A binder that meets a protein where a helix lies beside an exposed strand faces a mixed chemical problem. Polar groups that lose their water need new partners, while nonpolar side chains must fit together without crowding. The target here was such a site on HypA, a bacterial hydrogenase maturation factor, and the binder was a nanobody. All structures and binding outcomes were predicted by computation, not measured in a laboratory.

Target sequence: MSLAMNIVELVSAKAQDAGGQRVTSVELEAGTLSGVMVEALVFCFEAAARNTLAEGARLEVREVEGCGRCQGCGHSFALDSLLAQCPQCGGYGVETLQGRELKVVSLTVDE

Starting nanobody: EVQLVESGGGLVQPGGSLTLSCAASGSISSFYSMAWYRQAPGKKRELVAGINLDGFILYMDSVKGRFTISRDNAKNSVYLQMNSLRAEDTAVYYCAAGKRGVSGKYFDYWGQGTLVTVSS

Folding the sequences together gives this model.
Amino acid sequence: MSLAMNIVELVSAKAQDAGGQRVTSVELEAGTLSGVMVEALVFCFEAAARNTLAEGARLEVREVEGCGRCQGCGHSFALDSLLAQCPQCGGYGVETLQGRELKVVSLTVDE
Amino acid sequence: EVQLVESGGGLVQPGGSLTLSCAASGSISSFYSMAWYRQAPGKKRELVAGINLDGFILYMDSVKGRFTISRDNAKNSVYLQMNSLRAEDTAVYYCAAGKRGVSGKYFDYWGQGTLVTVSS
């Protein structure tokens, strides 16, 4: 719930800056390693948006799959945890290449 | 002095596509916001889409899903990919740039416009 409320606050502030226009959709980029449960966030967003400029807005979530690179051998692989072991060499020094994103990337407003 | 120059306008059939480009000339730091506006004959100029330096994008609902805005900060350029064009998209399209975010809808610099005509 608190993440959904933060998103609603952010987009409502931007809509207020745009002259109080109603928000019709929000595009969010969320990585699989962000700790965000997307389905729960979409549900909570609907509730959090009530009585705001974002009421009724569609939350569109673009998921970014986690990807890591082993710092020991350079192998790149799908990453579902920040504490991963390299499947190629067994090392634990894994650099996260993507999957931590959590960002409002676009907003659509009614004229 | 900063000048914005639009290009890519033209005549296109309904359902067609065009890409508009806008390049800033003169001595320029990167603009925080760049945007596209349009004005149809007899109508007020309206925002189409805007993009901030940090990548935040604002669209008007009437173009969402059909138009895509992007920018190239190294070239001080902004682009508008227009797909699934309709007769009501016919307008002169203007490039705008400024120091405030696009949601504030305040822009210091404007181009002279490029005409887009959507007609069969």

Residues are numbered sequentially along each chain, not by an antibody convention. Initially, the binder's CDR2 and adjoining framework paired with the target strand from Val105 to Val109, while CDR3 reached the target helix at Lys14 and Ala18. Every change was made in the binder, and each variant was compared with the baseline, the best design so far.

## Variant 1

Leu58Ser, Tyr59Leu and Ser103Gly came together. In CDR2, Leu58 had packed against target Leu107 and Val109, and Tyr59 had paired with their backbone. In CDR3, Ser103 had touched target Lys14 and made a backbone hydrogen bond with Ala18. Predicted affinity fell sharply. No reliable complex emerged, perhaps because serine left the nonpolar strand residues uncovered, although no change was isolated.

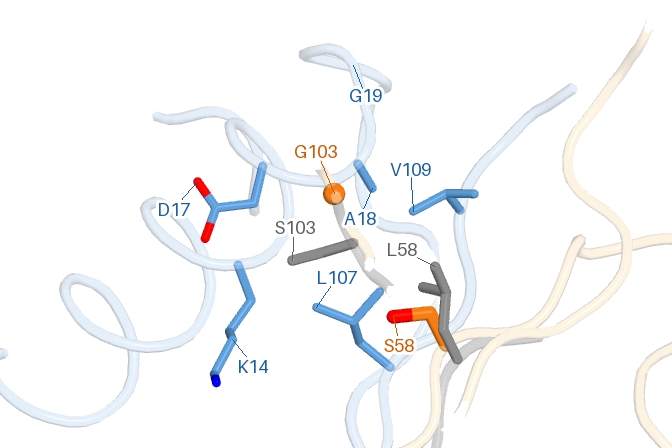
Ser103Gly and Leu58Ser, with old side chains gray, new ones orange, and target residues including Lys14, Ala18, Leu107 and Val109 blue. In every panel, a dashed line is a polar contact in that particular model; the description keeps to bonds found in a majority of the models.

## Variant 2

Asp54Ser altered a CDR2 residue with no lasting contact, and Ser103Arg replaced the serine against the target helix. This variant scored far below the baseline. Its placement was uncertain; arginine may have been too bulky, or repelled by target Lys14.

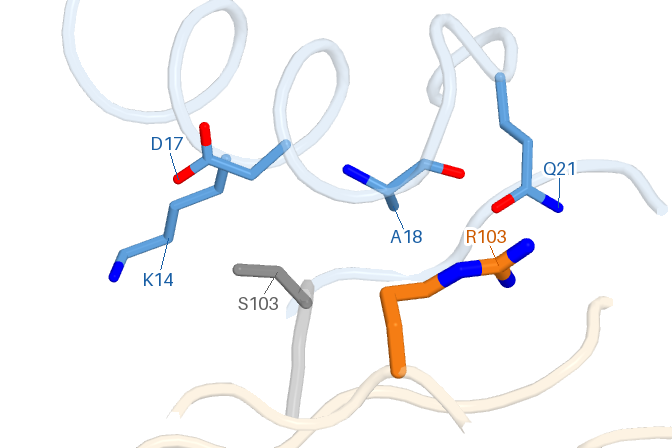
Ser103Arg laid onto the earlier pose, near target Lys14, Asp17, Ala18 and Gln21.

## Variant 3

Phe56Trp enlarged a CDR2 ring that had rested against target Lys14, Ser106 and Leu107. The result was much less likely to bind, by the model. No dependable pose remained, suggesting that the space between helix and strand could not accommodate an indole.

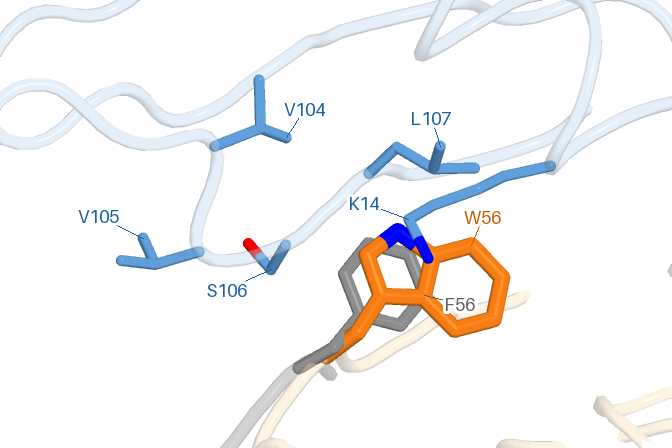
Phe56Trp beside target Lys14 and Val104 to Leu107.

## Variant 4

Ile57Thr changed a CDR2 residue that had paired with the backbone of target Val105 and Leu107 and leaned on Ser106. Predicted affinity rose, and this became the baseline. Thr57 kept the pairing and added hydrogen bonds to target Ser106. Binder Phe56 gained contact with target Val105, while binder Ser103 lost its helix contacts. Threonine probably helped by keeping the branched shape that suits strands while offering a hydroxyl to a polar neighbor.

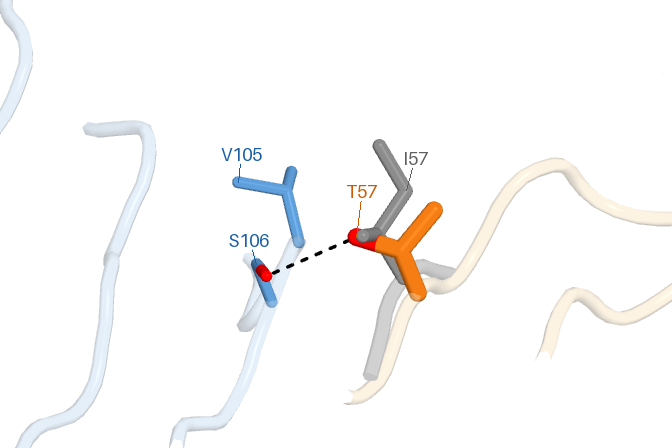
Ile57Thr beside target Val105 and Ser106.

## Variant 5

Leu53Ser in CDR2 joined Ser103Ala and Lys105Glu in CDR3, all at positions then lacking stable contacts. The predicted effect was strongly negative. The binder could not be placed reliably, which the earlier contacts did not explain.

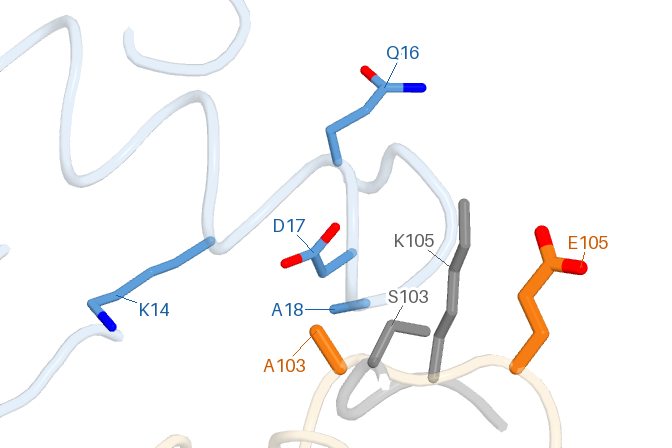
Lys105Glu and Ser103Ala near target Lys14, Gln16, Asp17 and Ala18.

## Variant 6

Val102Leu lengthened a CDR3 side chain that had no regular target partner. The variant was expected to be a much weaker binder. No convincing pose was found, and direct contacts offered no reason; the loop's shape may have shifted.

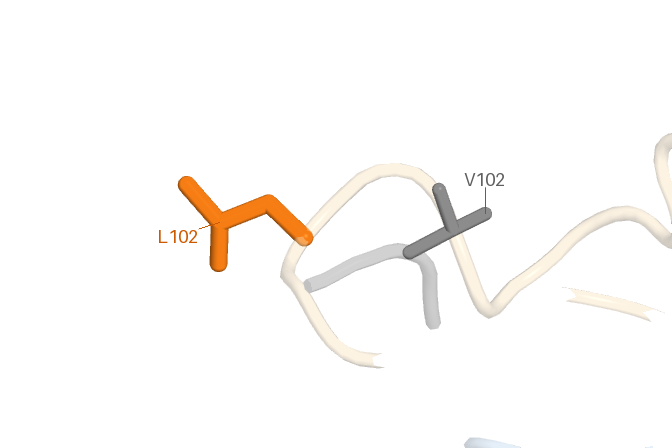
Val102Leu laid onto the earlier pose, with no target residue close enough to draw.

## Variant 7

Arg100Gly and Ser103Ala trimmed two CDR3 residues, neither consistently touching the target. Predicted affinity was essentially unchanged, and the baseline stayed. Ala103 settled against target Ala18, a contact that was perhaps too small to matter or was offset by the glycine.

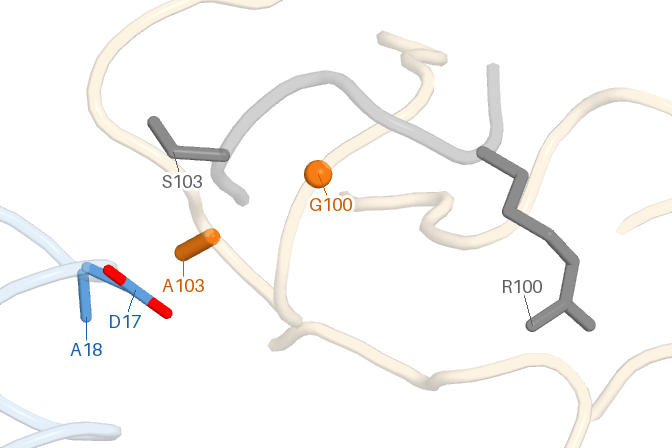
Ser103Ala and Arg100Gly near target Asp17 and Ala18, with the old binder laid onto the new pose.

## Variant 8

Tyr32Asn in CDR1 accompanied Thr57Leu and Lys105Glu. Only Thr57 had engaged the target, through strand pairing and hydrogen bonds to Ser106. The combination scored far below the baseline and lacked a trustworthy pose. Losing the threonine hydroxyl was a plausible cause, though the other changes may have contributed.

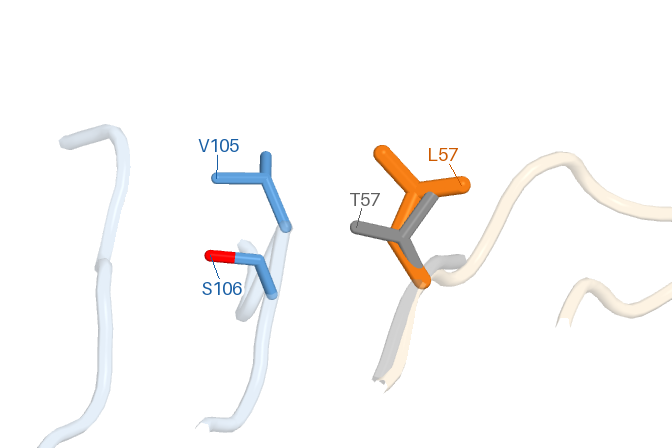
Thr57Leu beside target Val105 and Ser106.

## Variant 9

Phe56Leu, Tyr59Arg and Lys105Gly were combined. Phe56 had touched target Lys14 and Val105 to Leu107, Tyr59 had paired with the strand, and Lys105 had no stable partner. Predicted affinity fell. Leu56 still packed in place, Arg59 hydrogen-bonded to target Ser106 and Thr108, and Gly105 bonded to the backbone of target Asp17. However, binder Thr57 and Asp61 lost their hydrogen bonds to target Ser106 and Thr24, respectively. The new bonds may have displaced better ones.

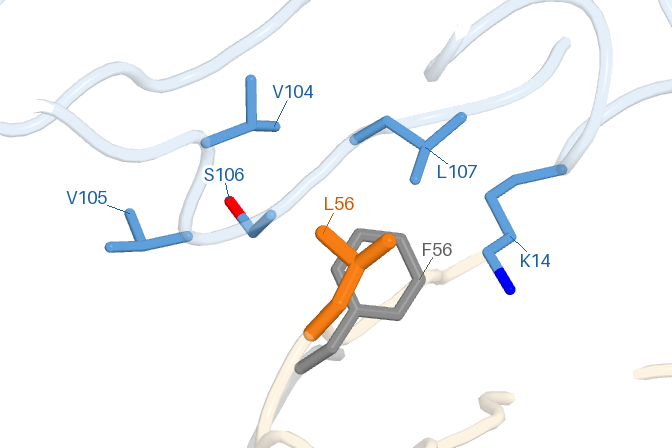
Phe56Leu beside target Lys14 and Val104 to Leu107.

## Variant 10

Leu58Trp replaced the leucine lying against target Ala18, Leu107 and Val109. By the model, binding became far less likely. No well-defined complex remained, suggesting that this nonpolar patch had room for leucine but not for a large, rigid ring.

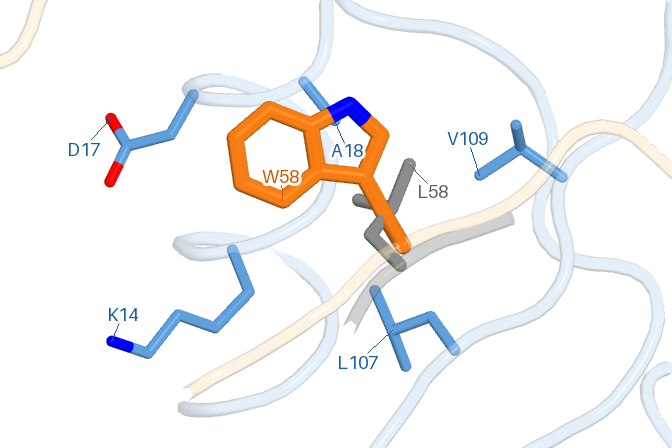
Leu58Trp among target Lys14, Asp17, Ala18, Leu107 and Val109.

## Variant 11

Leu53Ser was tested alone, at a position without persistent contacts. It scored about level with the baseline and was not kept. Ser53 also left the target alone, so this change by itself probably did not explain variant 5.

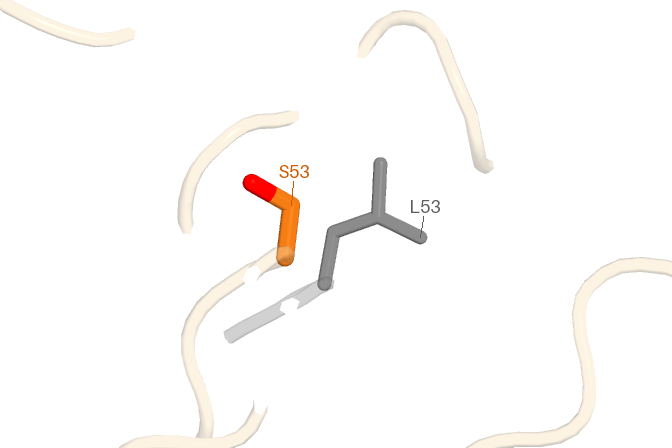
Leu53Ser, with no target residue near enough to show.

## Variant 12

Val102Leu and Ser103Ala changed adjacent CDR3 residues, neither with a firm target contact. Predicted affinity dropped steeply, and the pose was unresolved. As in variant 6, the contacts did not explain why this baseline seemed intolerant of Leu102.

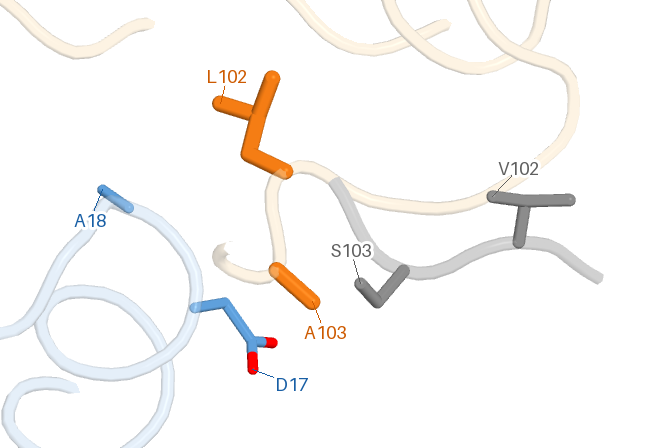
Ser103Ala and Val102Leu laid onto the earlier pose, near target Asp17 and Ala18.

## Variant 13

Asn52Glu in CDR2 came with Ser103Ala and Phe107Leu in CDR3. Asn52 had only grazed target Lys14, and the others had no lasting contacts. The predicted effect was positive, and all three were carried forward.

Glu52 formed a salt bridge with target Lys14, while Ala103 made a backbone hydrogen bond with target Asp17 and touched Ala18. Binder Val102 and Tyr106 also met the helix, but binder Leu107 found no partner. The charge pair was a likely contributor, though it was never tested alone.

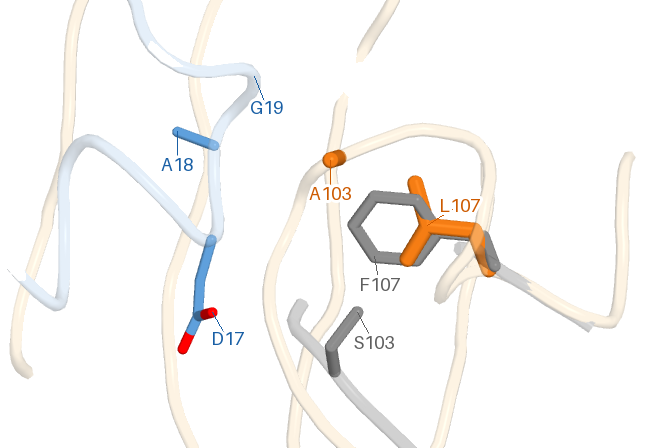
Ser103Ala and Phe107Leu with target Asp17, Ala18 and Gly19, the old binder laid onto the new pose.

## Variant 14

Phe56Thr removed the ring that now touched target Lys14 and Val104 to Leu107. A much weaker binder was expected. The variant had no reliable placement, probably because a small polar side chain could not fill the space between helix and strand.

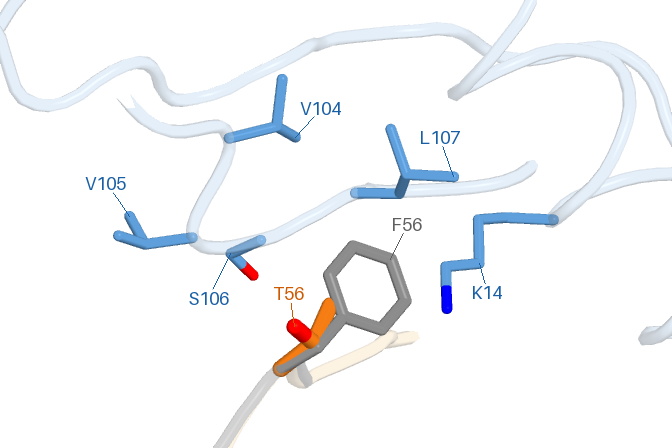
Phe56Thr laid onto the earlier pose, beside target Lys14 and Val104 to Leu107.

## Variant 15

Phe56Ile exchanged the same ring, spanning helix and strand, for a branched hydrocarbon. It scored below the baseline. Ile56 touched target Leu10 and Lys14 but no longer the strand, and CDR3 lost some helix contacts, although binder Asp54 gained a salt bridge with target Lys14. Hydrophobicity apparently could not substitute for phenylalanine's reach and shape.

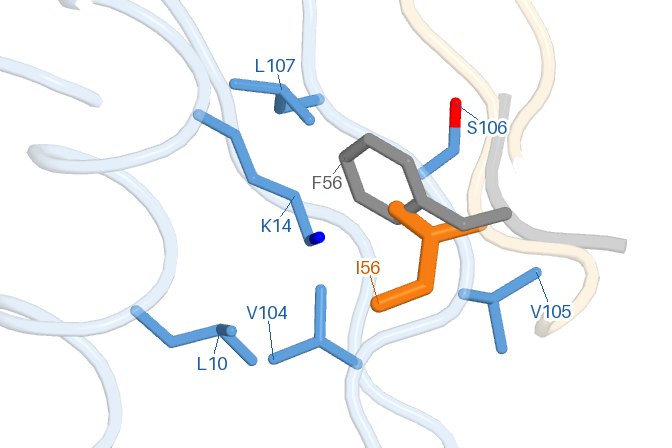
Phe56Ile with target Leu10, Lys14 and Val104 to Leu107.

## Variant 16

Val102Leu was paired with Gly104Glu in CDR3. Val102 had by now rested on target Ala18, whereas Gly104 had no regular partner. Predicted affinity rose, and both changes entered the baseline. Leu102 kept that packing and added a backbone hydrogen bond to target Asp17; Glu104 made no stable contact. The contrast with variants 6 and 12 suggested that leucine needed a loop already seated on the helix, or that Glu104 helped indirectly.

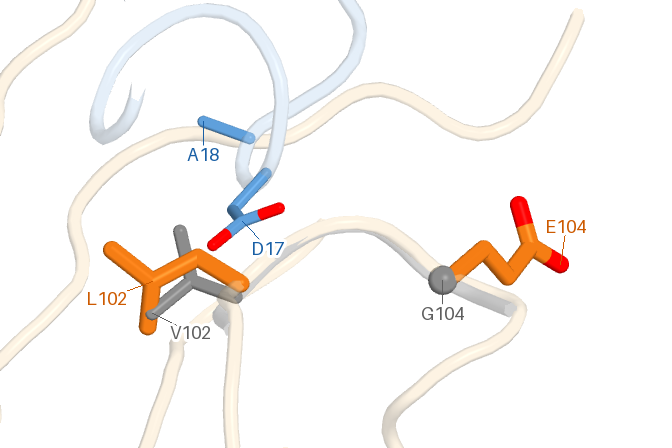
Val102Leu and Gly104Glu near target Asp17 and Ala18.

## Variant 17

Tyr59Ala and Gly101Asn came together. Tyr59 had paired with the backbone of target Leu107 and Val109, and Gly101 in CDR3 had brushed target Asp17. The predicted effect was negative. Ala59 kept the pairing, Asn101 hydrogen-bonded to target Asp17, and binder Lys64 reached target Ser25 and Glu60. These gains may have been outweighed by losing binder Thr57's bonds to target Ser106 and a salt bridge from binder Arg100 to target Asp17.

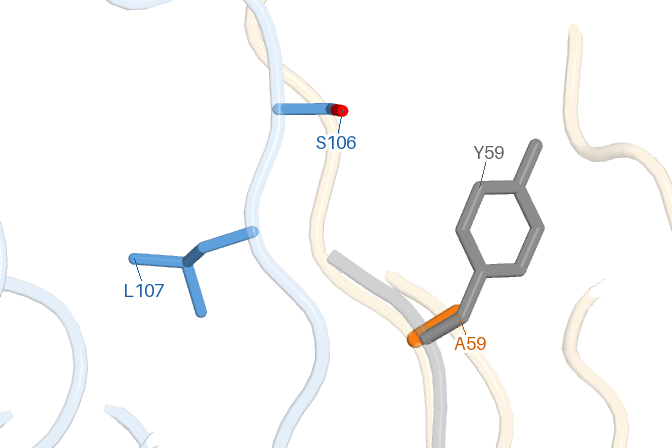
Tyr59Ala beside target Ser106 and Leu107.

## Variant 18

Thr57Val, Gly101Arg and Leu102Asp were combined. Thr57 had bonded to target Ser106, Gly101 had skimmed target Asp17, and Leu102 had held target Asp17 and Ala18. The variant scored far below the baseline. Val57 retained strand pairing but merely packed against target Ser106, Arg101 found no partner, and binder positions 100, 102 and 103 lost their helix contacts. The missing hydroxyl and repulsion between Asp102 and target Asp17 were both plausible causes.

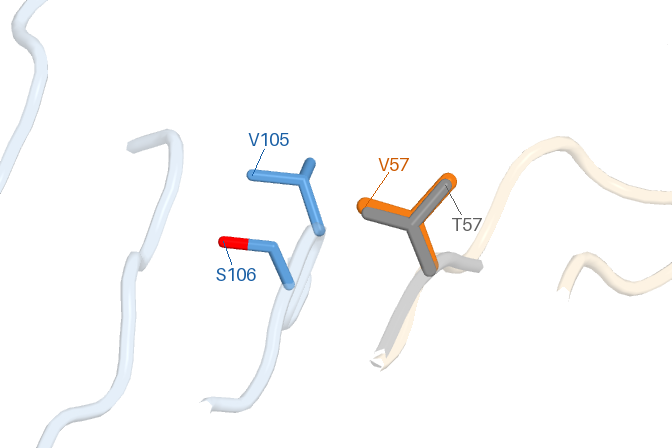
Thr57Val beside target Val105 and Ser106.

## What the predictions favored

Variant 16 was the best design overall and was expected to be a far stronger binder than the start. It carried Asn52Glu, Ile57Thr, Val102Leu, Ser103Ala, Gly104Glu and Phe107Leu.

Final sequence: EVQLVESGGGLVQPGGSLTLSCAASGSISSFYSMAWYRQAPGKKRELVAGIELDGFTLYMDSVKGRFTISRDNAKNSVYLQMNSLRAEDTAVYYCAAGKRGLAEKYLDYWGQGTLVTVSS

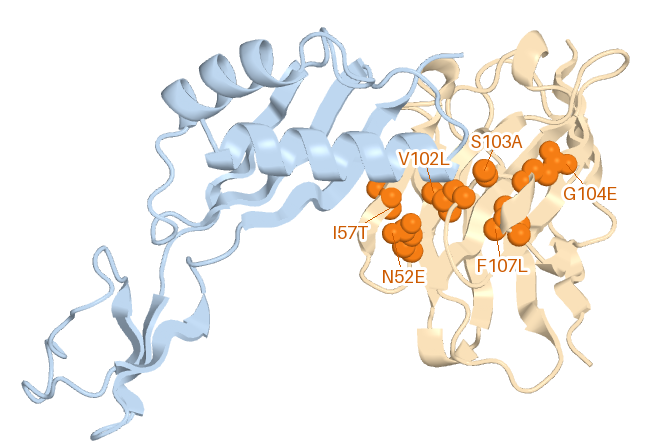
The final complex, with the target pale blue, the binder pale orange and side chains differing from the start as orange spheres.

Along the target strand, the predictions favored backbone pairing through binder positions 57, 59 and 61. Phenylalanine at 56 and leucine at 58 suited the space between strand and helix, and threonine at 57 offered a hydroxyl to target Ser106. Tyr59 was best retained, though never changed alone, and framework Asp61 hydrogen-bonded to target Thr24.

At the helix, the favored design matched charges, placing Glu52 by target Lys14 and Arg100 by target Asp17. Nonpolar residues at binder positions 102 and 103 covered target Ala18 while their backbones bonded to Asp17, but leucine at 102 was favored only alongside other changes.

The predictions argued against tryptophan at binder position 56 or 58 and smaller residues at 56. Less certainly, because the changes came in groups, they disfavored losing the hydroxyl at 57, serine at 58, arginine at 103, and acidic residues at 102 or 105. Extra hydrogen bonds brought no predicted gain when they came at the cost of those made by Thr57.